# Fitting an antibody to a Bifidobacterium PH domain-containing protein

How does an antibody grip a surface that is comfortable in water? This site on a PH domain-containing protein from Bifidobacterium offers a helix rich in acids and amides, beside a partly hydrophobic strand. A binder has to compensate for the water it strips from those polar groups.

Target sequence: MAKRPQPAPDAIYTCDRFRNHAFGEVRLYRNRLETDITTTYLHRYKKTDVYQVSDLQGVTIKKRNVTWKRSALRSFTLPFKKAEDAQEFYNAVNSL

Starting antibody Fv: VH: QVQLQESGPGLVKPSQTLSLTCSFSGFSLSNLAMGVGWIRQPSGKGLEWLAYIWGNDFIRYNPSLKSRLTISKDTSKNQVSLKITSVTAADTAVYFCARVFFTSFAYWGQGTLVTVSS VL: DIQMTQSTSSLSASVGDRVTITCRASQRIGNFVAWYQQKPGKAVKLLIYYASTLQSGVPSRFSGSGSGTDYTLTISSLQQEDFATYFCQQGFGLPYTFGQGTKLEIK

Predicted starting complex, target first:
Amino acid sequence: MAKRPQPAPDAIYTCDRFRNHAFGEVRLYRNRLETDITTTYLHRYKKTDVYQVSDLQGVTIKKRNVTWKRSALRSFTLPFKKAEDAQEFYNAVNSL
Amino acid sequence: QVQLQESGPGLVKPSQTLSLTCSFSGFSLSNLAMGVGWIRQPSGKGLEWLAYIWGNDFIRYNPSLKSRLTISKDTSKNQVSLKITSVTAADTAVYFCARVFFTSFAYWGQGTLVTVSS
Amino acid sequence: DIQMTQSTSSLSASVGDRVTITCRASQRIGNFVAWYQQKPGKAVKLLIYYASTLQSGVPSRFSGSGSGTDYTLTISSLQQEDFATYFCQQGFGLPYTFGQGTKLEIK
């Protein structure tokens, strides 16, 4: 059972509606994106990955998926449950 | 500076099609992440969201009016259009267009009054 | 559809007053609440989004708070230009829906 932290006062977008159970809340700030992920094999608890906004300049959207590169060979995809949530996130990231 | 302005016919007879145009500046729908929505307000009443369209052609309509609504864009002219078919007196309202901002509307036009009257 | 209810249709207040306007959602909406200011003949102005985040260019006397189903807009020291109608809006799900508005009038 994930313990939800108090929302940060400066978040400009959040979502917790994803198709994959490993994804918890994502929180977008003006300078960064925080993504809560549950690791099921090595850890039984949530961790938060942080991406600087500069790392999000090449974000792409396809239907309910928003994708960016973590490295030259690896991509990260947010598997939104609803297409409108994906579109709204895509707008928020591109507004930074 | 983001600016939007609505234009419409002012007066429409019942059963006809209401056509509205939103002309905007300060942003473009060539940016696939940008969106424009339509909201209306009958006199002395609340606001009702009608539809939005985004630069990547993602569209959603208010289900209560979906069968009568058509939204479209002309990216090169910085315009978005809304058509409402088979209008009645219940469609009398001030019509606003606005730039979508996350799950809200950051910049609005001044609105255009449309009266449906025989 | 998610209903947004503003129980107070009008408020009277004086310049300098602290004013609180409330909005209740028919279900939990995850802080997806925006607040708008409307004056006759003028474009609607976004004040607050995501329940508590102040829109750029909006004076700091405006603030938003709340969670779950209950949300508030507060004006800490009312100015002459703040007399207007205020609407809440939920952005949790489509169709987006608005409260019926609260008109703030000069006492």

All complexes here are modelled, and their binding outcomes are predicted rather than measured. Numbering is sequential along each chain. Every mutant is built on the best design so far, the incumbent, and compared with it.

## Heavy-chain alanine 33 to isoleucine and tryptophan 54 to glutamine, light-chain tyrosine 96 to lysine

This triple mutant is predicted to bind far more weakly than the starting design. Originally, Ala33 and Trp54 rest against the target helix, and Tyr96 hydrogen-bonds to its Glu88. The mutant has no reliable pose, and no single swap can be blamed.

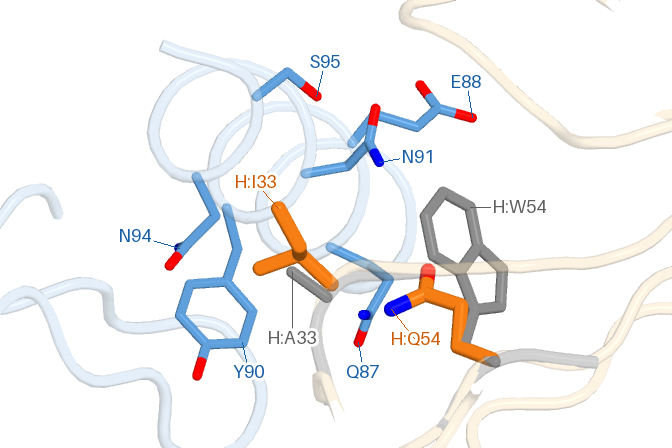
Heavy-chain alanine 33 to isoleucine and tryptophan 54 to glutamine, overlaid on the earlier pose, with old side chains gray, new ones orange and target Gln87, Tyr90 and Asn91 blue. Dashes in these pictures mark polar contacts in a single prediction; only those that persist from model to model count as bonds in the text.

## Light-chain asparagine 31 to valine

The computed outcome of this swap is no real change in binding, so the incumbent stays. Asparagine makes no lasting contact. Valine meets target Asp10 and Ile12, but in a different pose that brings no net benefit.

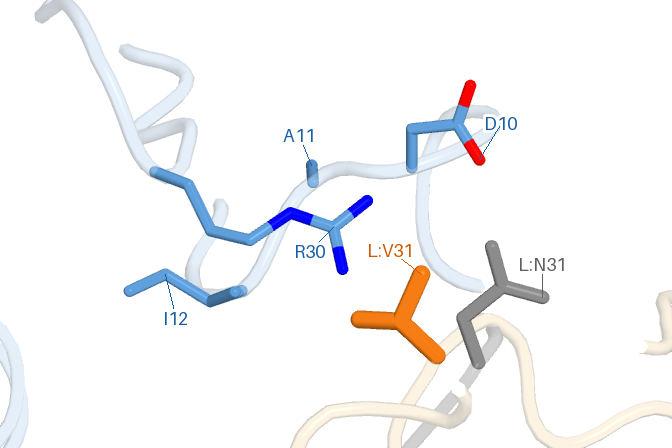
Light-chain asparagine 31 to valine near target Asp10 and Ile12, with the old binder overlaid on the new pose.

## Heavy-chain tyrosine 52 to phenylalanine

Removing this hydroxyl badly hurts predicted binding. Tyrosine only grazes target Glu84 and Glu88, yet the phenylalanine mutant cannot be placed confidently. The hydroxyl may suit these acidic neighbours, though such faint contacts do not explain so large a loss.

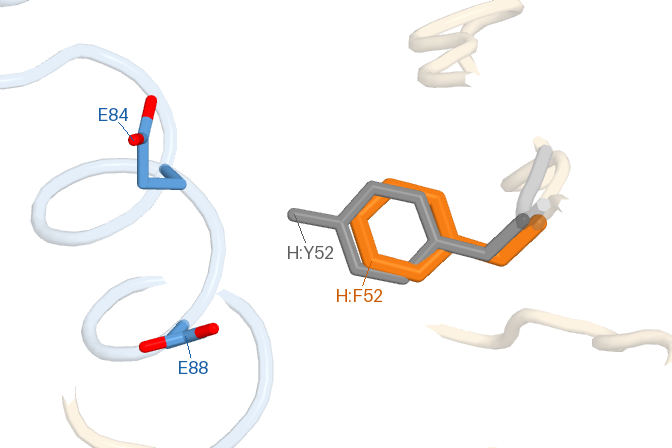
Heavy-chain tyrosine 52 to phenylalanine beside target Glu84 and Glu88.

## Light-chain phenylalanine 32 to arginine

The arginine mutant is predicted to be a far stronger binder and becomes the incumbent. Phenylalanine simply leans on target Thr14. Arginine hydrogen-bonds to that residue's backbone, lies against target Tyr13 and forms salt bridges with Asp85 and Glu88. Pairing with these acids apparently outweighs repulsion from nearby target Arg17. Heavy-chain Phe102 and light-chain Tyr50 also gain contact with Tyr13.

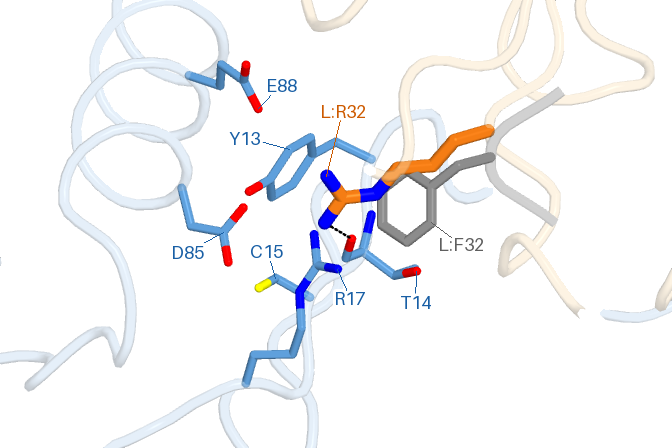
Light-chain phenylalanine 32 to arginine among target Thr14, Arg17, Asp85 and Glu88.

## Light-chain arginine 32 to leucine

The outcome of leucine here is a loss of predicted binding. It merely brushes target Thr14, and its hydrocarbon side chain cannot replace arginine's salt bridges or hydrogen bond, which probably explains the drop.

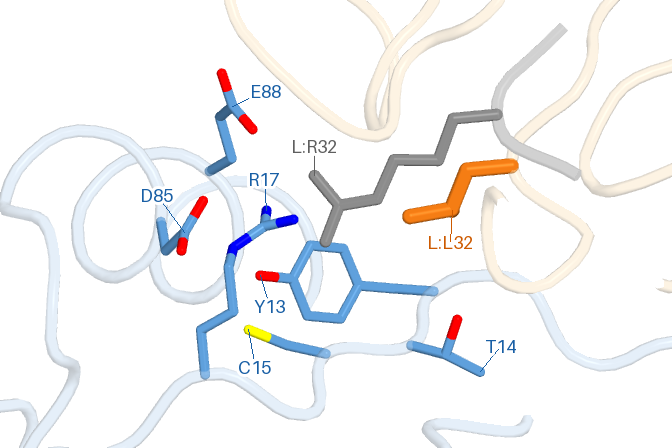
Light-chain arginine 32 to leucine near target Thr14, Asp85 and Glu88.

## Heavy-chain tyrosine 52 to arginine

Arginine at this position sharply reduces modelled binding. The incumbent's tyrosine now hydrogen-bonds to target Glu88, whereas the mutant finds no dependable pose. Nearby acids, it seems, do not guarantee a place for positive charge.

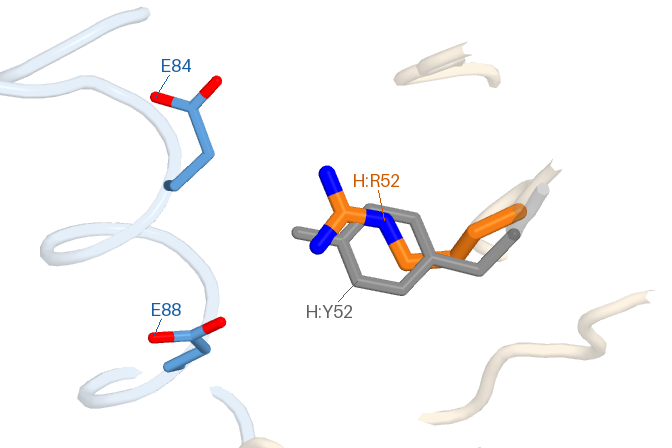
Heavy-chain tyrosine 52 to arginine beside target Glu84 and Glu88.

## Heavy-chain valine 100 to glutamate

The glutamate mutant is expected to bind far more weakly than the incumbent. Valine scarcely reaches target Asn91, and the mutant's placement is uncertain, so contacts explain little. A new charge might disturb the antibody's own packing or repel the acidic helix.

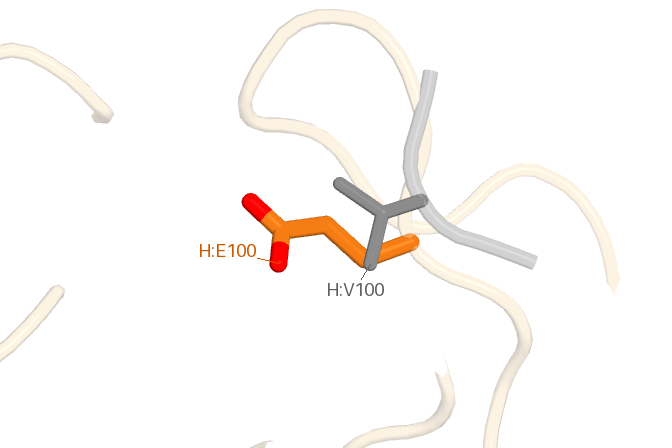
Heavy-chain valine 100 to glutamate, with no target residue close enough to draw.

## Light-chain tyrosine 49 to tryptophan, phenylalanine 92 to tyrosine and tyrosine 96 to arginine

The result of these swaps is a loss of computed binding. Trp49 meets target Ile12 more fully, Tyr92 preserves the contacts with target Arg17, and Arg96 turns a hydrogen bond to target Glu88 into a salt bridge. These plausible contacts leave the decline unexplained.

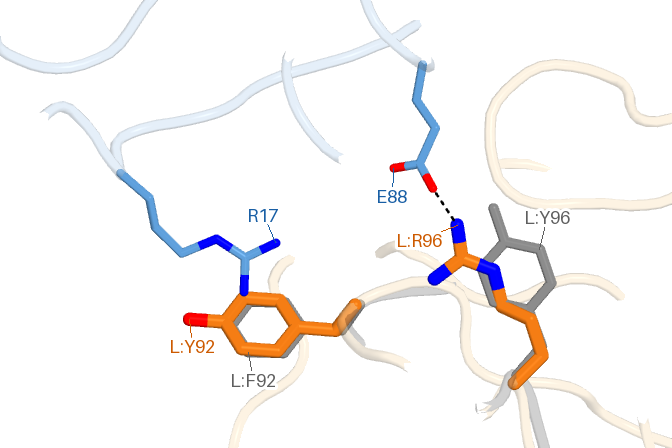
Light-chain phenylalanine 92 to tyrosine and tyrosine 96 to arginine, with target Arg17 and Glu88.

## Heavy-chain threonine 103 to glycine

Dropping this side chain hurts predicted binding. Threonine sits against target Glu88, which glycine hardly reaches. Hydrogen bonds from heavy-chain Tyr52 to Glu88 and from the heavy-chain Phe102 backbone to target Asn91 also disappear, suggesting that flexible glycine loosens the loop.

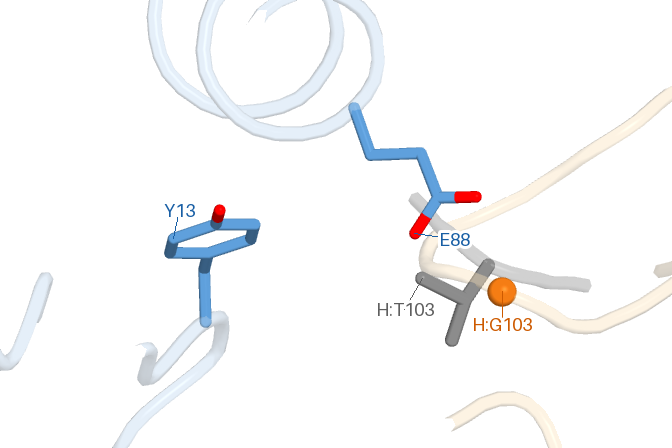
Heavy-chain threonine 103 to glycine near target Tyr13 and Glu88.

## Heavy-chain tryptophan 54 to tyrosine, light-chain threonine 53 to asparagine and phenylalanine 92 to asparagine

This mutant is modelled as a stronger binder, and all three swaps carry forward. Tyr54 keeps tryptophan's packing against target Gln87 and Asn91 but lets go of Glu88. Asn53 retains contact with target Ile12 and adds a hydrogen bond to the Ala11 backbone. Asn92 keeps its backbone bond to target Arg17 and trades packing for further hydrogen bonding there. The polar additions may help, but no swap is tested alone.

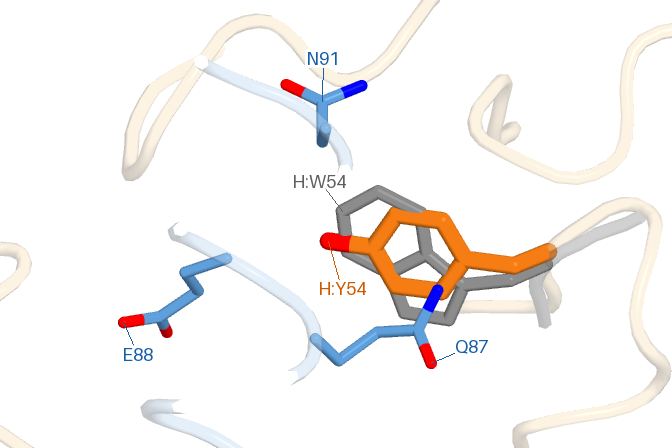
Heavy-chain tryptophan 54 to tyrosine beside target Gln87, Glu88 and Asn91.

## Light-chain arginine 32 to glutamate

The predicted outcome of this charge reversal is a large loss of binding. Glutamate only skims target Thr14, giving up arginine's hydrogen bond there and its salt bridge to Asp85. The target's acids probably repel it as well.

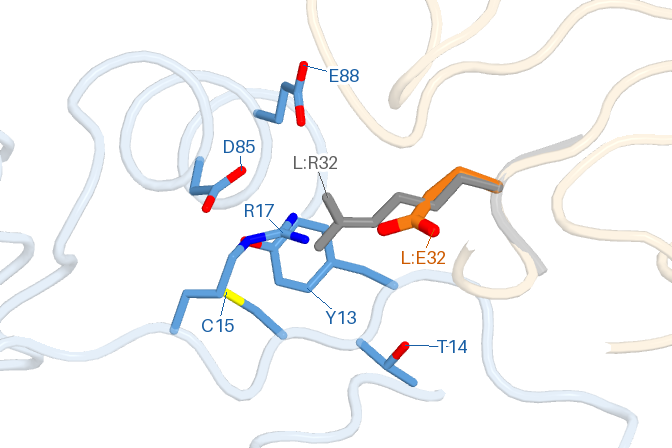
Light-chain arginine 32 to glutamate near target Thr14, Asp85 and Glu88.

## Heavy-chain asparagine 56 to tyrosine, light-chain asparagine 53 to lysine and leucine 94 to proline

Together, these swaps severely hurt computed binding. In the incumbent, Asn56 hydrogen-bonds to target Gln87, Asn53 to the target's Ala11 backbone, and Leu94 rests on target Glu84. No trustworthy pose emerges for the mutant, and the effects of bulk, charge and backbone restraint cannot be separated.

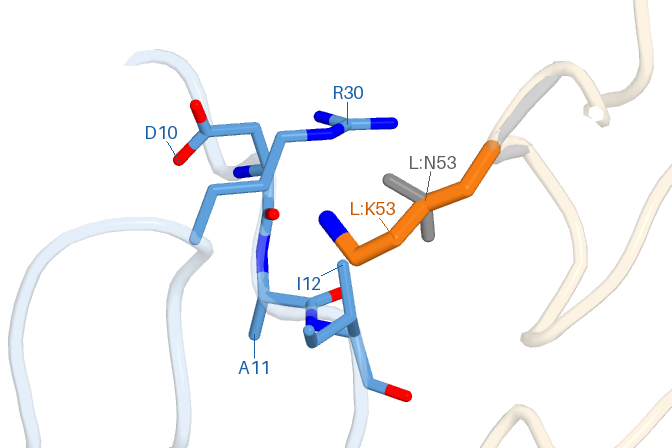
Light-chain asparagine 53 to lysine, overlaid on the earlier pose near target Ala11, Ile12 and Arg30.

## Light-chain arginine 32 to asparagine

The asparagine mutant is predicted to be a weaker binder than the incumbent. Arginine's links to target Thr14 and Asp85 give way to no steady contact. Polarity without length and positive charge appears insufficient.

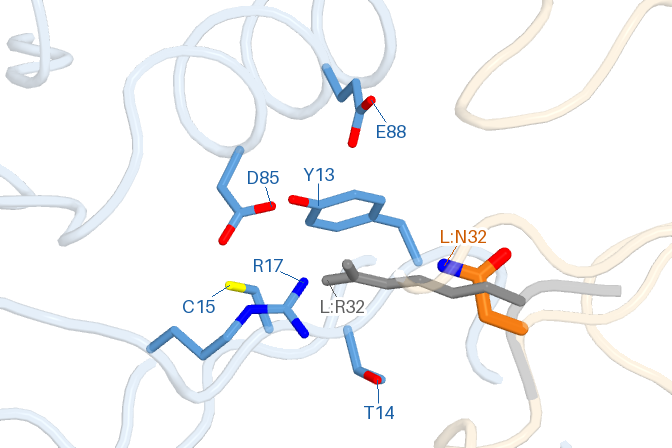
Light-chain arginine 32 to asparagine near target Thr14, Arg17 and Asp85.

## Heavy-chain alanine 33 to leucine

The outcome of this enlargement is a steep fall in modelled binding. Leucine still touches target Tyr90 and Asn94, but alanine's backbone hydrogen bond to target Asn91 is replaced by packing. Heavy-chain Phe102 loses its backbone bond to Asn91 too. The extra bulk likely holds both loops away from the helix.

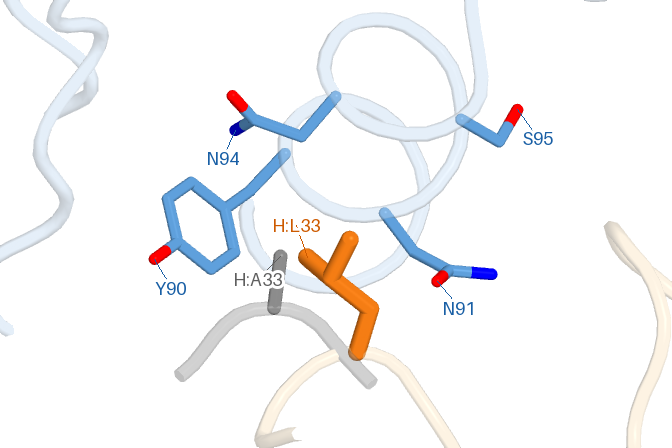
Heavy-chain alanine 33 to leucine beside target Tyr90, Asn91 and Asn94.

## Heavy-chain phenylalanine 58 to asparagine

Asparagine here greatly hurts predicted binding. The phenylalanine ring spans target Ala83, Glu84 and Gln87, while asparagine engages only Gln87. Its new hydrogen bond seems poor compensation for that broad coverage.

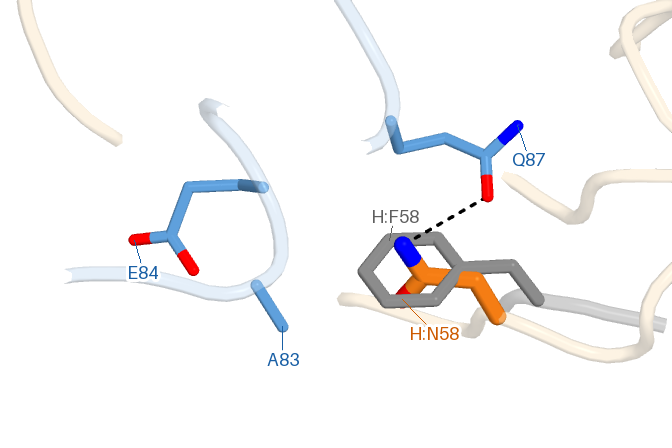
Heavy-chain phenylalanine 58 to asparagine beside target Ala83, Glu84 and Gln87.

## Heavy-chain phenylalanine 102 to isoleucine

The isoleucine mutant is expected to bind more strongly and becomes the incumbent. It preserves packing against target Ile12, Tyr13 and Ala92, along with the backbone bond to Asn91. Elsewhere, heavy-chain Asn31 gains a hydrogen bond to target Asn94, while light-chain Asn53 leaves Ile12. The smaller side chain may settle more easily between strand and helix.

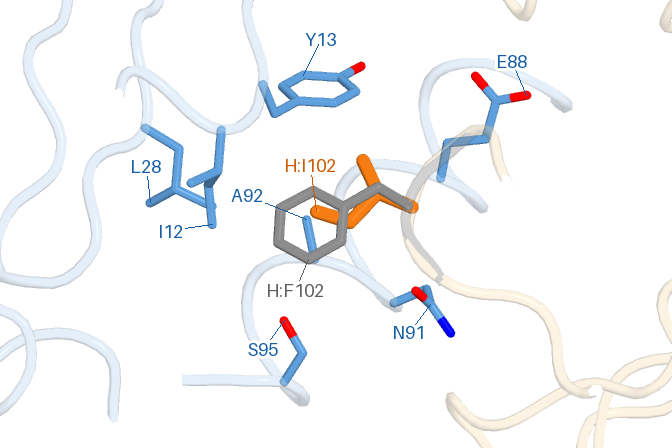
Heavy-chain phenylalanine 102 to isoleucine among target Ile12, Tyr13, Asn91 and Ala92.

## The resulting design

The overall best combines heavy-chain Tyr54 and Ile102 with light-chain Arg32, Asn53 and Asn92. It has a confidently modelled interface and is predicted to bind far more strongly than the start.

Final sequence: VH: QVQLQESGPGLVKPSQTLSLTCSFSGFSLSNLAMGVGWIRQPSGKGLEWLAYIYGNDFIRYNPSLKSRLTISKDTSKNQVSLKITSVTAADTAVYFCARVFITSFAYWGQGTLVTVSS VL: DIQMTQSTSSLSASVGDRVTITCRASQRIGNRVAWYQQKPGKAVKLLIYYASNLQSGVPSRFSGSGSGTDYTLTISSLQQEDFATYFCQQGNGLPYTFGQGTKLEIK

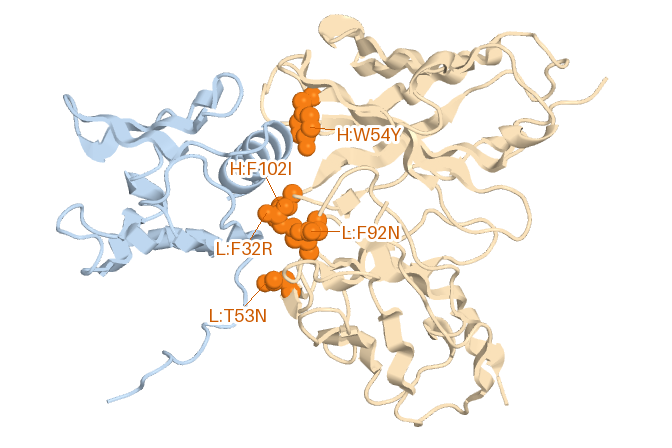
The final complex, with the target pale blue, the binder pale orange and side chains that differ from the start as orange spheres.

## What this target wants

The predictions favor a long, positive side chain at light-chain position 32, where arginine links the target's Thr14 backbone to Asp85 and Glu88. Along the helix, they favor small heavy-chain Ala33, aromatic Tyr52 and Phe58, and threonine over glycine at 103. Heavy-chain position 102 suits a compact hydrophobic residue, with its backbone and that of Ala33 close enough to hydrogen-bond to target Asn91. Heavy-chain Tyr54 and the hydrogen-bonding light-chain Asn53 and Asn92 are supported only as a group.

The models argue against bulk at heavy-chain 33, acids at heavy-chain 100 or light-chain 32, and arginine at heavy-chain 52. Even on this polar surface, they favor keeping the broad ring at heavy-chain 58 over trading it for a hydrogen bond.